# A nanobody meets a cyclophilin-like protein

The starting design is a 122-residue nanobody set against the loops and strands of a cyclophilin-like domain-containing protein from Gallibacterium salpingitidis.

Target: MKIEIDIERTQQKVIATLAEDNPSALAFYQQLPLTLTLKDYAGAEKISPALLKPLPSNTNGYEGKQGDITYYAPWGNLAIFYRDSAVGYATGLIYLGKVEQNLAALDNLNGEKVTIRQVK

Starting nanobody: QVQLQESGGGLVQAGGSLRLSCAVSGSISGIIVMDWYRQAPGKQRELVASLNGIDSTNYADSVKGRFTITRDNAKNTVYLQMNSLKPEDTAVYYCHARKKLGEFTRDAYEYWGQGTQVTVSS

This is the structural model for those sequences.
């Protein structure tokens, strides 16, 4: 499942792939398009506010790695890792997919709108 | 408990430089990121620079290339070197820290300093 993240201010586009056999990734894909404000978290992530429609989740954990697109169930938000996690392994962090192209376009976002779309 | 104390603010002419310091004391184990924020009169507080525990840095676009965040672990101090200062950099600058509440969680306490005024005259 291919998606595009369009950055409003810079007009840059980031291309990512969502995991195919992942119920949380499928639910996220089916909610697109979404317009979200991303802010920096811990010098490693760009995070959204809580999603209006929470994704299916579990209590399994994950440690985010550079390029990962994830969902943190306890806060209900997306977290896109532009660096390896500064927090480490977190219970309730769910891998959704990864950035394939132009990850560096996310480096300087803080409090900025993006629109996430399906790529047909 | 974490205490943050800023210093190094003041009045400077446009094009000049300042170095802000944030001395960190108390129970500092578990701090995952140190940031500088600023707030100009009538504006929202904005993130200026971040430095995390894996030495990743991030900067607001308005300061990139002019400001540098660093730390001295021996002194438990974080610095903001501000070069090529502009009148629009005039603001109160705040040191900020985020400290994890435990293992395997992203929950954290936030700590703020009292702020230090930076005024850049034209």
């Amino acid at each position: 499942m291919k998606i595009e993240i369009d950055i409003e201010r810079t007009q840059q586009k980031v291309i990512a792939t969502l995991a195919e056999d992942n119920p949380s990734a499928l639910a996220f894909y089916q909610q697109l398009p979404l317009t979200l404000t991303l802010k920096d978290y811990a010098g490693a992530e760009k995070i959204s506010p809580a999603l209006l429609k929470p994704l299916p989740s579990n209590t399994n954990g994950y440690e985010g790695k550079q390029g990962d697109i994830t969902y943190y169930a306890p806060w209900g938000n997306l977290a896109i890792f532009y660096r390896d996690s500064a927090v480490g392994y977190a219970t309730g962090l769910i891998y959704l997919g990864k950035v394939e192209q132009n990850l560096a376009a996310l480096d300087n976002l803080n409090g900025e709108k993006v629109t996430i779309r399906q790529v047909k | 408990q974490v205490q943050l104390q800023e210093s190094g603010g003041g009045l400077v002419q446009a094009g000049g430089s300042l170095r802000l310091s944030c001395a960190v004391s108390g129970s500092i184990s578990g701090i995952i990121v140190m940031d500088w924020y600023r707030q100009a009169p009538g504006k929202q507080r904005e993130l200026v620079a971040s430095l995390n525990g894996i030495d990743s840095t991030n900067y607001a676009d308005s300061v990139k290339g002019r400001f540098t965040i660093t730390r001295d672990n021996a002194k438990n101090t974080v610095y903001l070197q501000m070069n090529s200062l502009k009148p629009e950099d005039t603001a109160v600058y705040y040191c900020h820290a985020r400290k994890k509440l435990g293992e395997f969680t992203r929950d954290a306490y936030e700590y703020w300093g009292q702020g230090t005024q930076v005024t850049v005259s034209s």

The nanobody's CDR2 lies along target A42, G43 and the loop from Y82 to A86. CDR3 reaches target Y41, E45, Y72, W75 and the stretch from V87 to T91, while CDR1 touches target A42 and framework D61 forms a salt bridge with target R9.

All structures and binding outcomes here are computed predictions, not measurements. Numbering is sequential along each chain and follows no antibody scheme. Each trial alters the working design, meaning the best nanobody so far.

## CDR3 and the far end of CDR2

Problem: Does R98K/D107T hurt binding?

Solution: Yes, predicted binding falls sharply. In CDR3, R98 rests against target Y41 and D107 hydrogen-bonds to target W75. With both shortened, the nanobody cannot be placed reliably, and either change could be responsible.

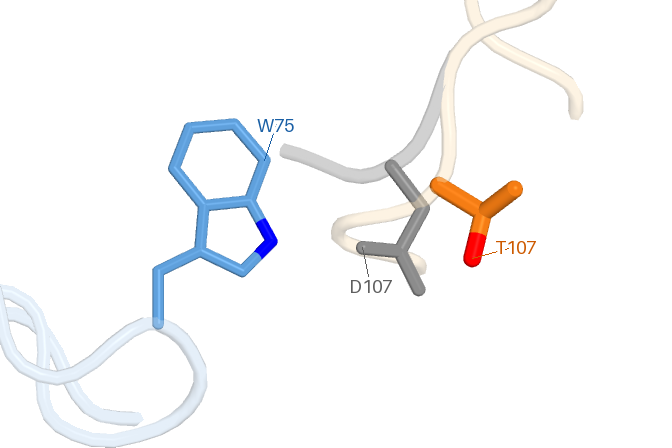
D107T is overlaid on the working design's pose near target W75, with the old side chain gray, the new one orange and target residues blue. Here and below, any dashes link polar atoms that lie close in one sampled model; the description keeps to bonds found in a majority of the models.

Problem: Should I worry that N58A/D107E might wreck binding?

Solution: Yes, binding is predicted to be far worse. Alanine removes the CDR2 amide lying against target Y82, and glutamate lengthens the side chain that bonds to target W75. No convincing complex emerges. Both trials so far alter binder D107, though neither isolates it.

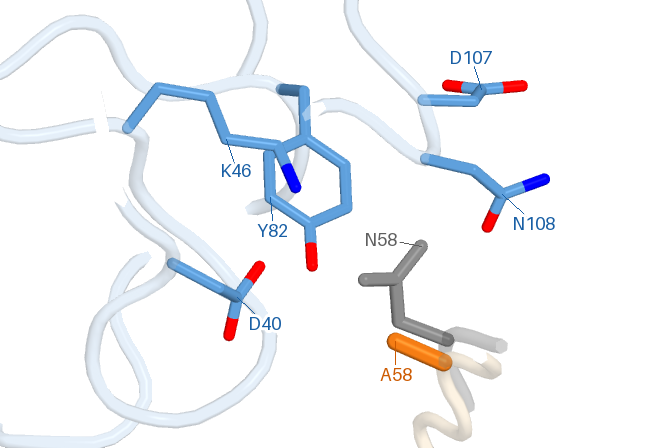
N58A is shown with target D40, Y82, D107 and N108.

## CDR1 and CDR2 along the target's loops

Problem: Should G53S go into the affinity-maturation round?

Solution: Yes, it boosts predicted binding and joins the working design. This CDR2 glycine has no steady contact, whereas serine hydrogen-bonds to the backbone of target A86. That added bond plausibly outweighs the loss of packing between binder R106 and target Y41.

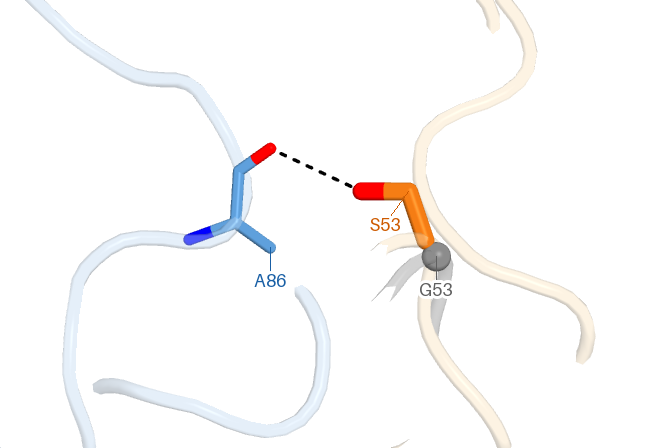
G53S is shown beside target A86.

Problem: Does V33H make the nanobody less effective at binding?

Solution: Yes, much less effective in the prediction. V33 in CDR1 nestles against target A42, and the histidine variant has no dependable pose. A larger, polar ring probably fits poorly against that methyl group.

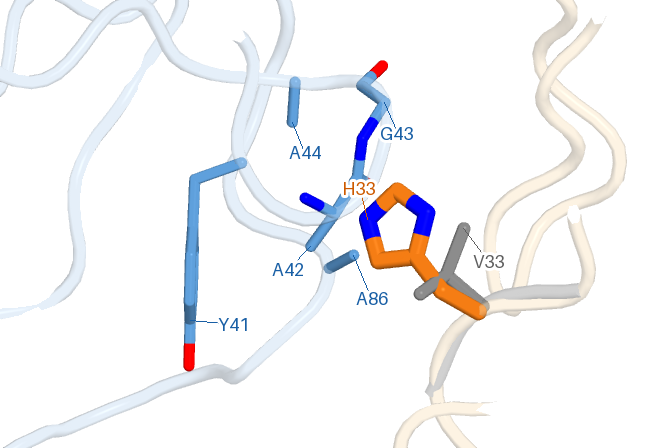
V33H is overlaid on the working design's pose near target Y41, A42 and G43.

Problem: Does S56R hurt binding?

Solution: Yes, modelled binding drops steeply. S56 in CDR2 only grazes target G43 and R83 at this stage, and arginine holds no lasting contact. A long, positive side chain may be unwelcome so near target R83.

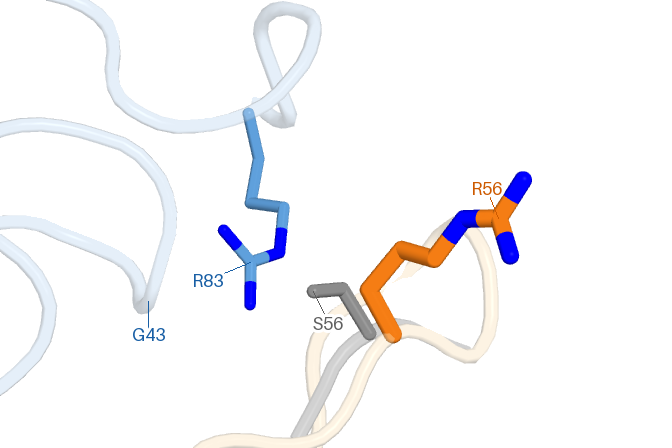
S56R is shown with target G43 and R83.

Problem: I'm worried I32Y/N52Y might wreck binding. Should I be?

Solution: Yes, binding is expected to worsen greatly. I32 in CDR1 touches target A42, while N52 in CDR2 hydrogen-bonds to the backbone of target A42 and G43 and leans on A86. The variant cannot be positioned with confidence, perhaps because one or both rings crowd this turn.

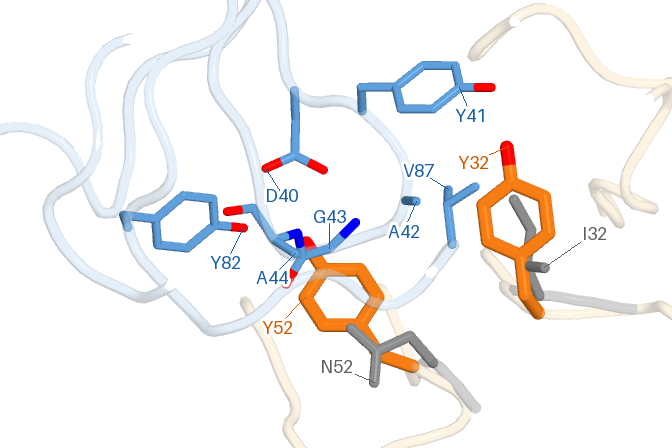
I32Y/N52Y is overlaid on the working design's pose near target Y41, A42, G43 and V87.

Problem: Does N52F belong in the affinity-maturation round?

Solution: No, it severely undermines predicted binding, again leaving no reliable pose. Phenylalanine's side chain cannot replace asparagine's hydrogen bonds to the target backbone. Taken with the tyrosine trial, this suggests that position 52 needs a compact polar group.

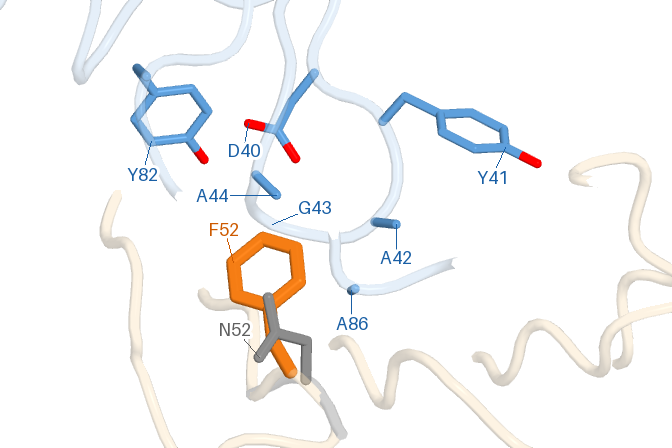
N52F is overlaid on the working design's pose near target A42, G43 and A86.

Problem: Does I54R render the nanobody less effective?

Solution: No, it is predicted to bind better, and the change is kept. Isoleucine at this CDR2 position touches only target D84. Arginine lies along target D84, S85 and A86, hydrogen-bonds to the S85 backbone and forms a salt bridge with E63. Its reach and charge seem to suit this acidic patch, although binder S53 loses its bond to target A86.

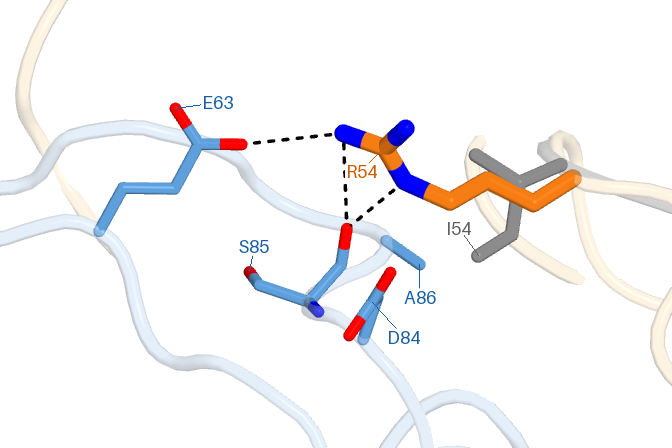
I54R is shown with target E63, D84, S85 and A86.

## Across CDR2 and CDR3

Problem: Does S56I/R98K hurt binding?

Solution: Yes, the computed loss is large. Position 56 trades a hydrogen bond to target R83 for simple packing, while lysine at 98 still meets target Y41. Binder N58 also switches its hydrogen bond from the backbone of target D107 to that of G43. Losing the serine hydroxyl may matter, but the two changes cannot be separated.

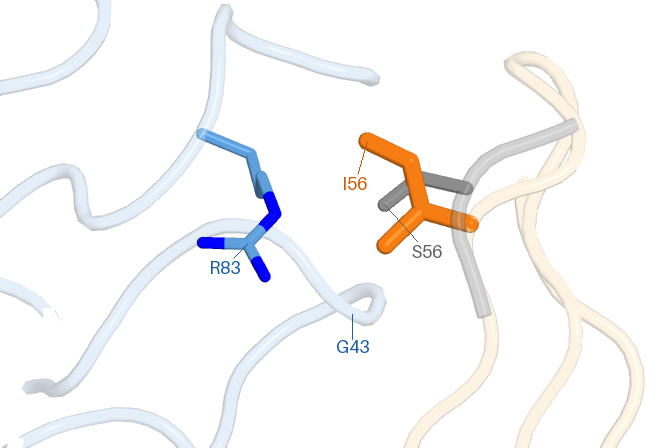
S56I is shown with target G43 and R83.

Problem: Is there reason to worry about S53M/F104Y?

Solution: Yes, predicted binding worsens. Methionine settles against target A86, which serine now only brushes. In CDR3, tyrosine preserves phenylalanine's packing with target Y89 and its main-chain hydrogen bond to target T91. These contacts do not explain the loss.

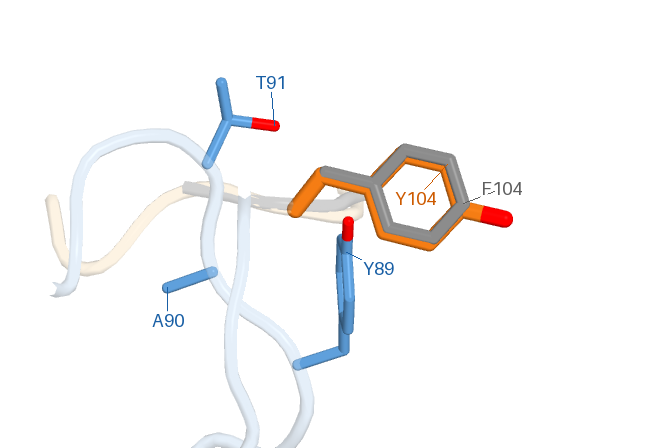
F104Y is shown with target Y89, A90 and T91.

Problem: Should R106L go into affinity maturation?

Solution: No, it badly weakens modelled binding. R106 in CDR3 forms a salt bridge with target E45, bonds through its backbone to Y72, and lies against Y72, W75, V87 and A90. Leucine lacks both the charge and the reach, which likely explains why no trustworthy pose remains.

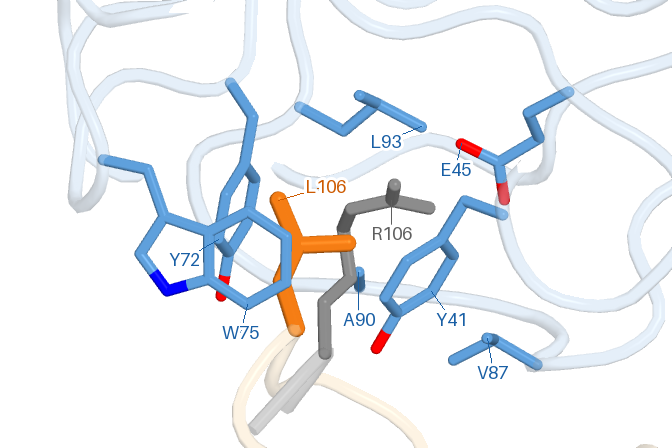
R106L is overlaid on the working design's pose near target E45, Y72, W75, V87 and A90.

Problem: Does F104Y alone make the nanobody less effective?

Solution: No, predicted binding is about the same, and the working design keeps phenylalanine. Contacts with target Y89 and T91 persist, so the extra hydroxyl seems to add little. This points to S53M as the likely liability in the earlier pair.

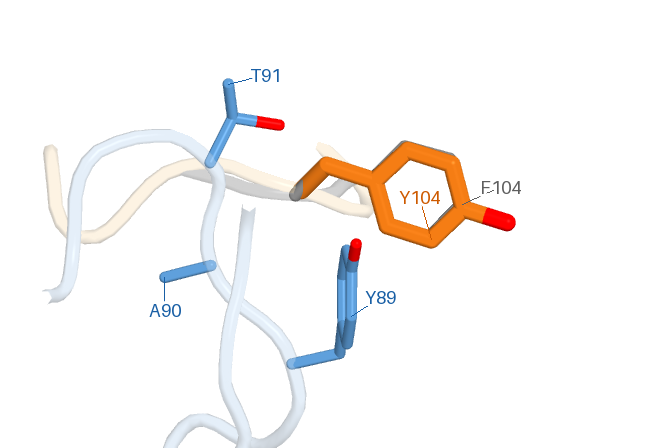
F104Y is shown beside target Y89, A90 and T91.

Problem: Does S56L/R106S hurt binding?

Solution: Yes, the prediction is far worse, with no credible placement. The pair removes the hydroxyl that bonds to target R83 and the arginine that pairs with target E45. Single changes at both positions have already fared poorly, so either could contribute.

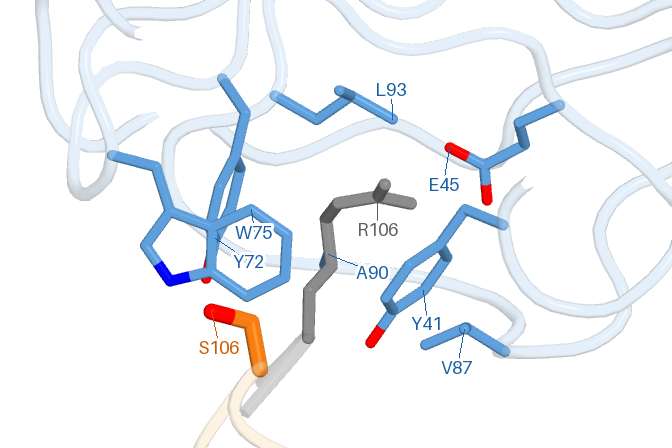
R106S is overlaid on the working design's pose near target E45, Y72 and W75.

Problem: Should I worry that R98I/F104L might wreck binding?

Solution: No, binding is predicted to improve greatly, and both changes enter the working design. I98 still meets target Y41, and L104 retains the Y89 packing and T91 backbone bond. Elsewhere, binder L47 and S50 gain contact with target L109, and S53 regains its bond to target A86. In exchange, binder L47 leaves target N110, binder N58 leaves target Y82, and N52 loses its bond to target G43. The aliphatic side chains may let the nanobody seat better, but neither earns the credit alone.

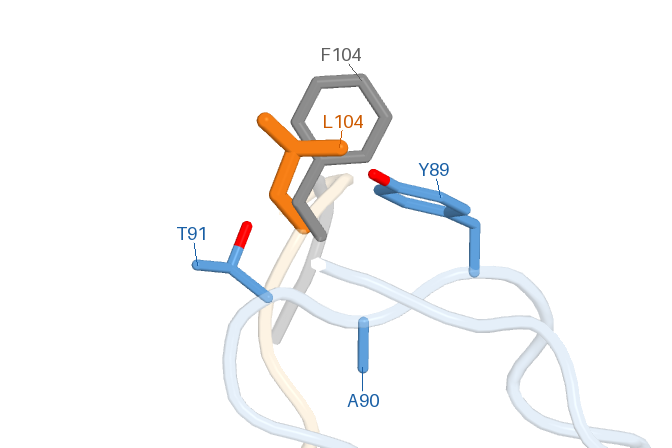
F104L is shown with target Y89, A90 and T91.

Problem: Should R54H go into the affinity-maturation round?

Solution: No, computed binding falls a long way. R54 now forms a salt bridge with target D84 and rests against D84 and A86. Histidine, shorter and mostly neutral, keeps no steady contact. Binder N52 and S53 also lose their bonds to target A42 and A86, suggesting that arginine helps hold CDR2 in place.

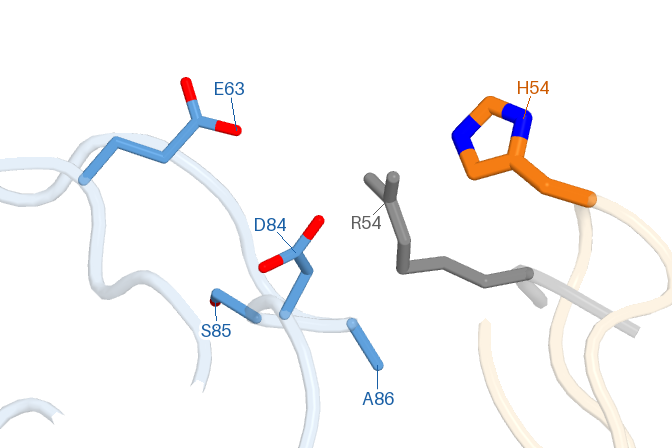
R54H is shown with target E63, D84, S85 and A86.

## The whole interface

The best design carries G53S/I54R/R98I/F104L. It has a confidently modelled interface and is predicted to bind far better than the starting nanobody.

Final nanobody: QVQLQESGGGLVQAGGSLRLSCAVSGSISGIIVMDWYRQAPGKQRELVASLNSRDSTNYADSVKGRFTITRDNAKNTVYLQMNSLKPEDTAVYYCHAIKKLGELTRDAYEYWGQGTQVTVSS

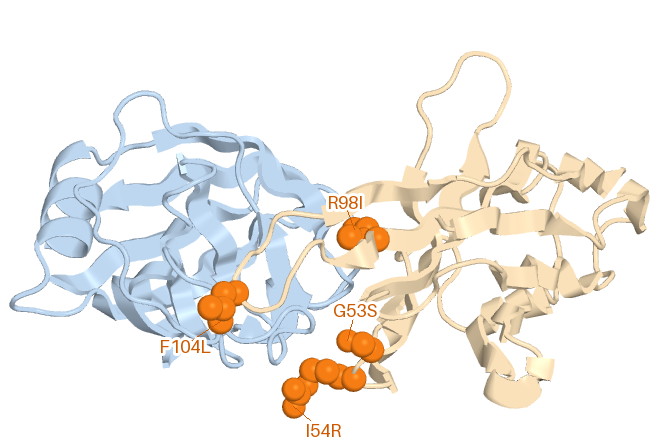
The final complex shows the target in pale blue and the nanobody in pale orange, with side chains that differ from the start as orange spheres.

In CDR2, the predictions favor compact polar side chains at 52, 53 and 56, where they hydrogen-bond to target A42, A86 and R83, respectively. They also favor two long, positive side chains: binder R54 at the acidic patch around target D84, and binder R106 between target E45 and its aromatic neighbors.

For nonpolar contacts, the predictions favor a small valine at 33 against target A42 and, as a pair, I98 and L104 against target Y41 and Y89. Binder D107 is worth retaining for its bond to target W75, though it is never tested alone. The changes to avoid are added bulk at 33, 52, 56 and probably 53, and shorter, uncharged replacements for the arginines at 54 and 106.